Mutating a minibinder against toluene monooxygenase

The target is toluene monooxygenase from the Terrabacteria group.

Target sequence: MPTSTSGQKSTASRQRPRGQKEVRMPDPQPVPINAKFDDDFVTQLVVVLNTDTMREVAIKVAQHVVGKRVPKRDADMAVRYQGRVLSADMTVAEAGIAPLQNVYVDWVEKGVTP

Starting binder: GFEIDIEVEKETYDEGSSVYLLEADAKAEIYDEEFKVNIQILEYEGKLYAHGHLKYNNKYYSLGDINVADNFDEIYEEEFELAIELFEELIQ

Here is the predicted structure of the unmutated complex.
């Protein structure tokens, strides 16, 4: 029925032009890191992508640790690099995290502020 | 016997880098104490990096970083066995 989609298909030219690519987007590249998770004793090798956000980095690191050496907690996680807590939406590339550098993932809870 | 669980991540990227990450978890029970070994081997930019970790008697130990051979597939079994032997020597 045209009522639901008669929102003017001609104005739907708003759609992205077909055949147009975002040509400048580089392929994701691997960045192995030495990651240490909160309450863990060990630093583990974890492979992340330069396009991963800190949120995604935290999840990937946690997959190696949580439920194995560290109990799962109902808490958020944050990434710390070179002494700074990074924004969850920042990418590995934006943070300047280089291969094989130390990266820390901490649980986020009240009273943990140093 | 050891109980061994092996996970492998393999990725090939267009800039000529291949990444292989192998993680092996092995465990055994000795005198009712749990003995666990975690070994990670990473191939990155044609070099191998290895981490080894041991849990025994509620304590954790690290073997540190080990440079290994260039051929990840051929040394997998030998380097794994060697890492286990090193851990066994540490728990004397």
């Amino acid at each position: 029925m045209p009522t639901s989609t008669s929102g003017q298909k001609s104005t739907a030219s708003r759609q992205r032009p077909r055949g147009q690519k975002e040509v400048r987007m580089p392929d994701p590249q691997p960045v192995p890191i030495n990651a240490k998770f909160d309450d863990d004793f060990v630093t583990q090798l974890v492979v992340v992508l330069n396009t991963d956000t800190m949120r995604e980095v935290a999840i990937k690191v946690a997959q190696h640790v949580v439920g194995k050496r560290v109990p799962k907690r109902d808490a958020d996680m944050a990434v710390r690099y070179q002494g700074r807590v990074l924004s969850a939406d920042m990418t590995v590339a934006e943070a300047g995290i280089a291969p094989l550098q130390n990266v820390y993932v901490d649980w986020v809870e009240k009273g943990v502020t140093p | 016997g050891f109980e061994i669980d092996i996970e492998v991540e393999k990725e090939t990227y267009d800039e000529g880098s291949s990444v292989y990450l192998l993680e092996a978890d092995a465990k055994a029970e000795i005198y009712d104490e749990e003995f666990k070994v975690n070994i990670q081997i990473l191939e990155y930019e044609g070099k191998l990096y290895a981490h080894g970790h041991l849990k025994y008697n509620n304590k954790y130990y690290s073997l540190g970083d080990i440079n290994v051979a260039d051929n990840f597939d051929e040394i997998y079994e030998e380097e794994f066995e060697l890492a286990i032997e090193l851990f066994e020597e540490l728990i004397q």

All structures and outcomes here are computed rather than measured, with each effect judged by comparing predicted interfaces.

The first candidate puts V19A+L21D+Y49F+H53F into the starting binder, our initial reference. The original residues touch target Val47, Leu45, Leu100 and Val42, respectively. Predicted binding is weaker. No reliable pose emerges, but a charged aspartate facing hydrophobic target Leu45 is a plausible liability.

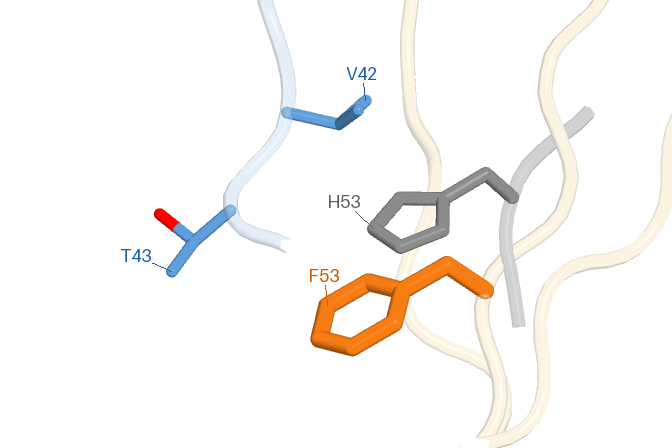
H53F is overlaid on the reference pose, with the old side chain gray, the new one orange, and target Val42 and Thr43 blue. Here and below, any dashes link polar atoms that lie close in one sampled model; the text goes by what most predictions agree on, which may be fewer bonds.

In E7Q+E15Q+L42V+Y60L, neither glutamate has a steady partner, while binder Leu42 rests on target Pro32 and Leu45, and binder Tyr60 on target Phe41. The calculation disfavors the set. Its placement is uncertain, though the smaller residues at 42 and 60 may fall short of those nonpolar surfaces.

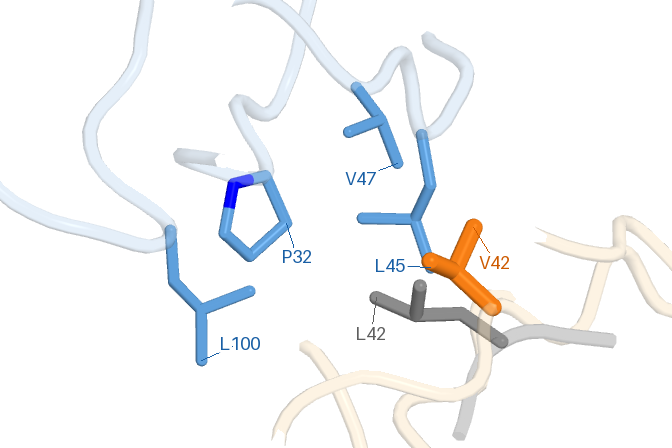
L42V is shown with target Pro32, Leu45, Val47 and Leu100.

Y44Q+H53N+Y60H replaces binder Tyr44, which lies against target Pro32 and Pro99, and the rings meeting target Val42 and Phe41. This candidate is predicted to bind more weakly. The new contacts are unresolved, but smaller polar groups probably cover these hydrophobic residues less well.

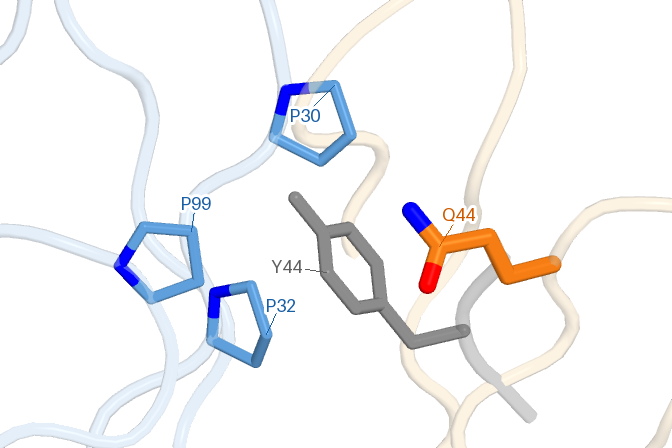
Y44Q is overlaid on the reference pose near target Pro30, Pro32 and Pro99.

With Y13W+D14E+N38E+L42R, binder Tyr13 and Asp14 start without steady contacts, Asn38 grazes target Arg69, and Leu42 meets target Pro32 and Leu45. The mutations are predicted to impair binding. There is no dependable pose, but placing arginine's charge on a nonpolar patch could be costly.

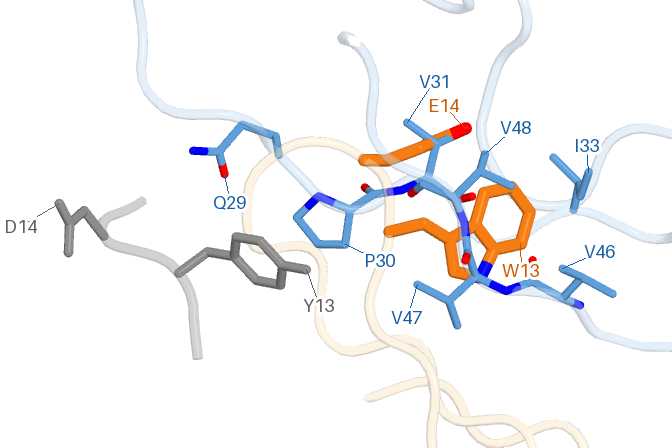
Y13W+D14E is overlaid on the reference pose near target Pro30, Val31 and Val47.

L42A+Y44L+H53F changes both binder residues touching target Pro32, plus the histidine on target Val42. Predicted binding is weaker than for the reference. The complex is poorly defined, and I suspect that trimming positions 42 and 44 removes useful packing.

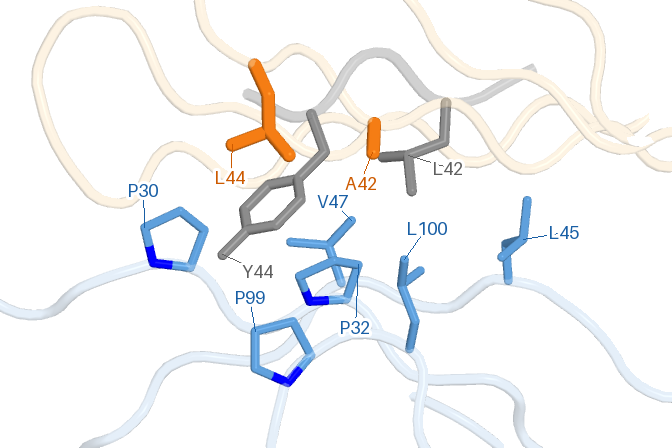
L42A+Y44L is overlaid on the reference pose near target Pro32, Leu45 and Pro99.

Next is S17N+V19I+H51Q. Binder Ser17 has no steady contact and Val19 touches target Val47. On the binder's fourth strand, His51 sits against target Thr43 and Leu45 and hydrogen bonds to the Thr43 backbone. Predicted binding is much stronger, and this candidate becomes the reference.

Binder Gln51 hydrogen bonds to target Asn34 and Thr43 while staying against Leu45. Binder Asn17 has no steady partner, and Ile19 only brushes target Leu45. The pose also shifts, bringing binder Asp14 onto target Pro30. Glutamine's flexible amide can both donate and accept hydrogen bonds, which may suit this polar spot, though the gain belongs to the three mutations together.

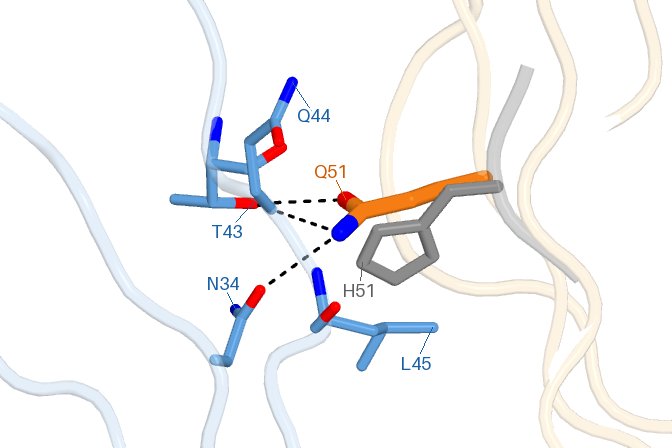
H51Q is shown with target Asn34, Thr43, Gln44 and Leu45.

Y44R+H53W+Y60M alters binder Tyr44 on the target prolines, His53 on target Val42, and Tyr60, which now leans on target Arg69. The calculation strongly disfavors it. No trustworthy pose results; arginine may replace the flat ring poorly, and tryptophan may be too bulky.

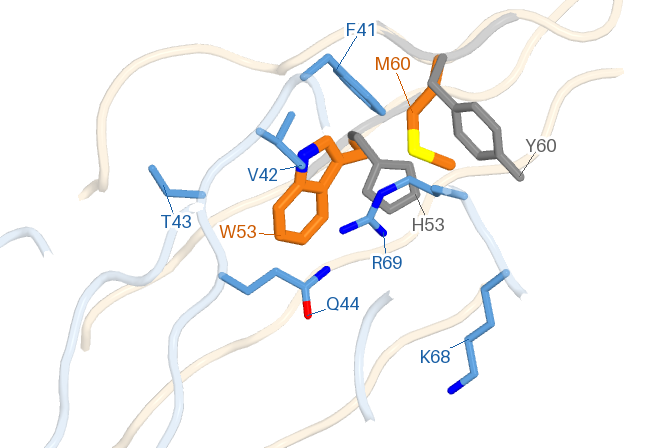
Y60M+H53W is overlaid on the reference pose near target Phe41, Val42 and Arg69.

For Y13N+D14K+I19M+Y60F, the reference has binder Tyr13 on target Pro30 and Val47, with the other three positions meeting target Pro30, Leu45 (lightly) and Arg69, respectively. Predicted binding is much weaker. With no settled pose, loss of the ring at position 13 is only one possible cause.

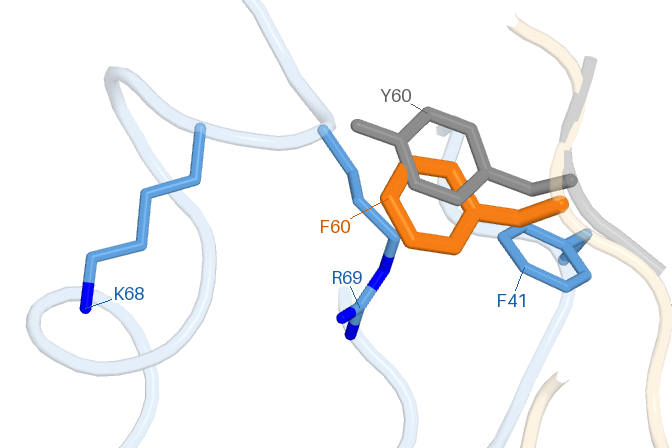
Y60F is overlaid on the reference pose near target Phe41, Lys68 and Arg69.

Q40R+L42M+S62K involves binder Gln40, which lies along target Gln44 and Leu45 and hydrogen bonds to the Leu45 backbone. Binder Leu42 touches target Pro32, and Ser62 skims target Val42. The set is predicted to impair binding greatly. Its contacts cannot be assigned, but arginine could disrupt the backbone bond, and added positive charge may sit badly near target Arg69.

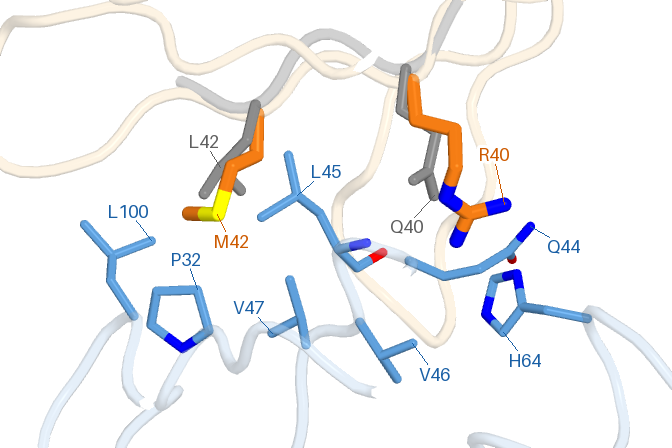
Q40R+L42M is overlaid on the reference pose near target Pro32, Gln44 and Leu45.

Y13L+L42M+Y44S changes the binder residues covering target Pro30, Val47, Pro32 and Pro99. This candidate is predicted to bind far more weakly and has no clear docking position. Aromatic rings stack well against proline, so removing two tyrosines may strip away much of that packing.

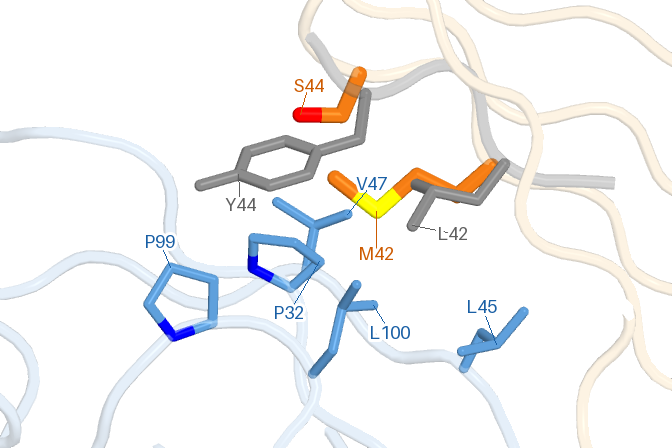
L42M+Y44S is overlaid on the reference pose near target Pro32, Leu45 and Pro99.

In Y13L+I19M+Y60L, the outgoing binder residues are Tyr13 on target Pro30 and Val47, Ile19 at the edge of target Leu45, and Tyr60 on target Arg69. Predicted binding is far weaker. Yet binder Leu13 keeps both partners, Met19 settles on target Leu45, Leu60 meets target Val42 and Arg69, and His53 gains target Gln44. These contacts do not explain the loss.

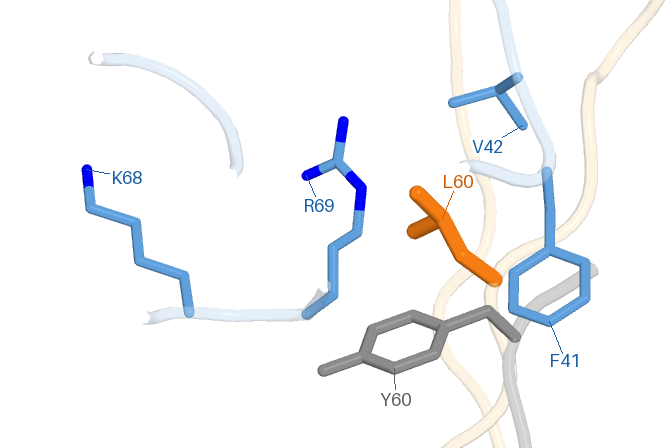
Y60L is shown with target Phe41, Val42 and Arg69.

E3D+D14E+V37I+H53Y changes binder Glu3 and Val37, both without steady contacts, along with Asp14 on target Pro30 and His53 on target Val42. It is predicted to bind more tightly, so all four mutations enter the reference.

Binder Tyr53 keeps target Val42 and adds both packing and a hydrogen bond with target Arg69. Binder Glu14 stays on target Pro30, while Asp3 and Ile37 remain unengaged. Tyrosine is the likeliest contributor, since it offers a ring for nonpolar contact and a hydroxyl for arginine. The phenylalanine tried earlier lacks that hydroxyl, but no candidate isolates this position.

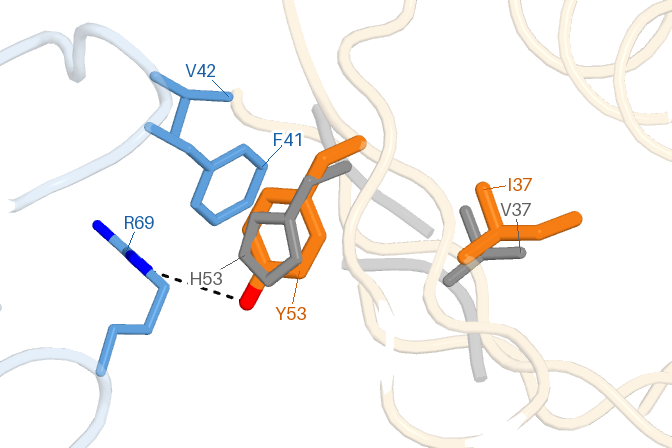
H53Y+V37I is shown with target Phe41, Val42 and Arg69.

In G16Q+E23D+Y60H, binder Gly16, in a loop, and Glu23 have no regular partners, while Tyr60 now touches target Phe41 and Arg69. The calculation heavily disfavors this candidate. Binder His60 keeps both contacts, Gln16 grazes target Pro30, Val47 and Leu49, and Asp23 grazes target Gln44. Binder Asn17 and Ile19 take over target Pro30 from Tyr13 and Glu14, Tyr13 also leaves target Val47, and Leu21 gains target Leu45. Replacing the flexible glycine may reshape the loop and pull the binder's first strand away.

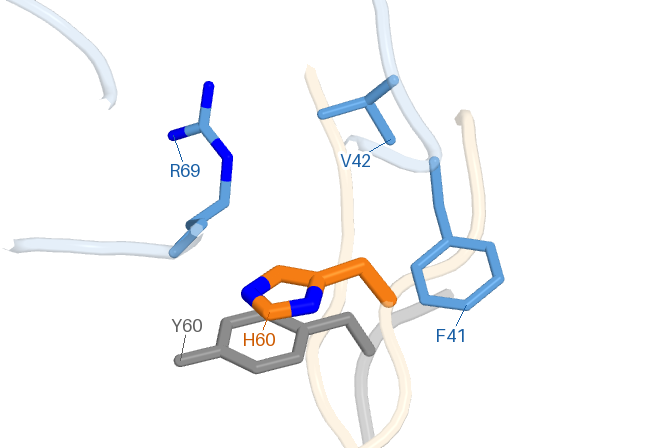
Y60H is shown with target Phe41, Val42 and Arg69.

I19F+Q51T+Y53V+S62F replaces the binder side chains that hydrogen bond to target Asn34, Thr43 and Arg69, plus Ile19 on target Leu45 and Ser62, which lightly meets target Phe41 and Val42. Predicted binding is much weaker. No pose is convincing, but threonine is probably too short to bridge like glutamine, and valine's side chain cannot hydrogen bond.

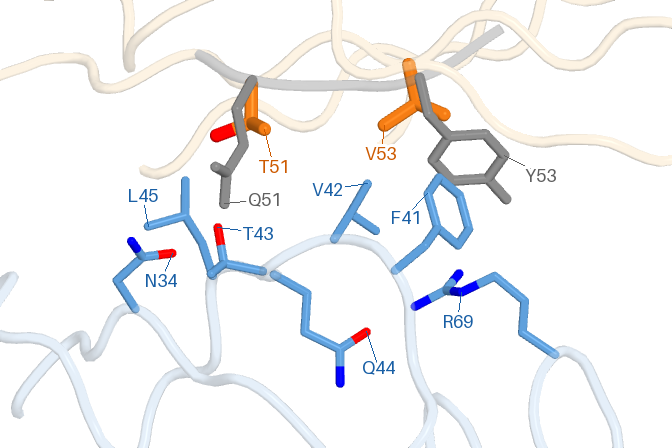
Q51T+Y53V is overlaid on the reference pose near target Asn34, Val42, Thr43 and Arg69.

Of the binder residues in K10D+Y60H+D65S, only Tyr60 steadily touches the target, at Phe41 and Arg69. The mutations are predicted to impair binding severely, leaving the pose uncertain. Histidine may cover those partners less well than tyrosine, although indirect effects of the other two changes remain possible.

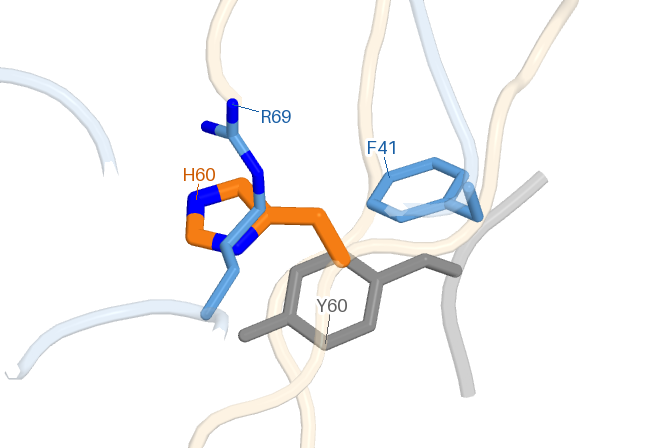
Y60H is overlaid on the reference pose near target Phe41 and Arg69.

N17S+D32G+N67E+E88K changes three strand residues and one helix residue of the binder, none in steady contact with the target. This candidate is predicted to bind more weakly. The pose moves: binder Ser17 brushes target Pro30, which binder Tyr13 and Glu14 both lose, and Ile19 trades target Leu45 for Pro30, Pro32 and Val47. Residues outside the interface may therefore help set the binder's position, though which one matters is unclear.

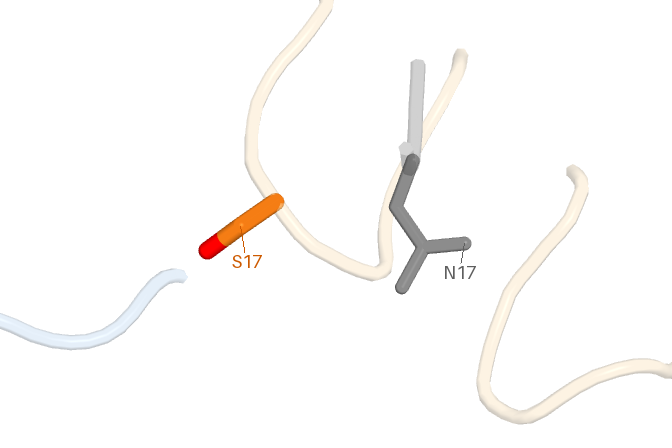
N17S is shown with the reference binder overlaid on the new pose and no target residue near enough to draw.

The best design overall is the starting binder with S17N+V19I+H51Q and E3D+D14E+V37I+H53Y. It has a confidently modelled interface and is predicted to bind much more tightly than the start.

Final binder: GFDIDIEVEKETYEEGNSIYLLEADAKAEIYDEEFKINIQILEYEGKLYAQGYLKYNNKYYSLGDINVADNFDEIYEEEFELAIELFEELIQ

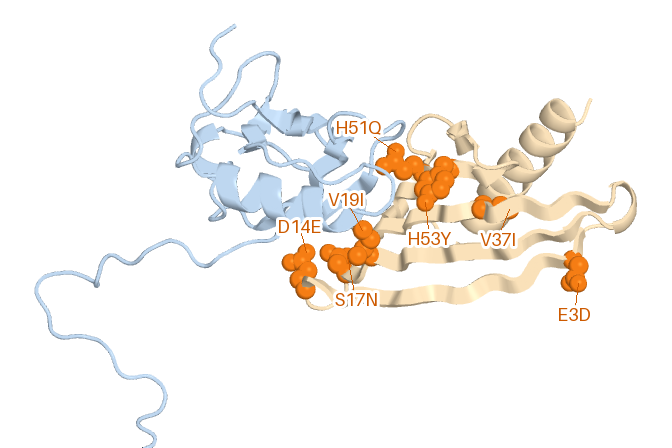
The final complex has the target in pale blue, the binder in pale orange, and side chains that differ from the start as orange spheres.

For this target, the predictions favor a binder sheet that combines aromatic and nonpolar packing with neutral hydrogen bonding groups. Binder Tyr13 covers target Pro30 and Val47, with Glu14 also on Pro30. Binder Leu42 and Tyr44 share target Pro32, and Tyr44 extends to target Pro99. Binder Ile19 and Tyr49 meet target Leu45 and Leu100, respectively. For the polar contacts, the favored residues are glutamine at binder position 40, for the target Leu45 backbone, and at 51, for target Asn34 and Thr43. Tyrosines at binder positions 53 and 60 cover target Phe41, Val42 and Arg69.

The predictions argue against putting charges on the nonpolar patch, shortening the hydrogen bonding side chains, replacing binder Tyr13, Leu42, Tyr44 or Tyr60, or drawing the first strand off target Pro30. Every candidate carries several mutations, so these preferences for individual positions remain inferences.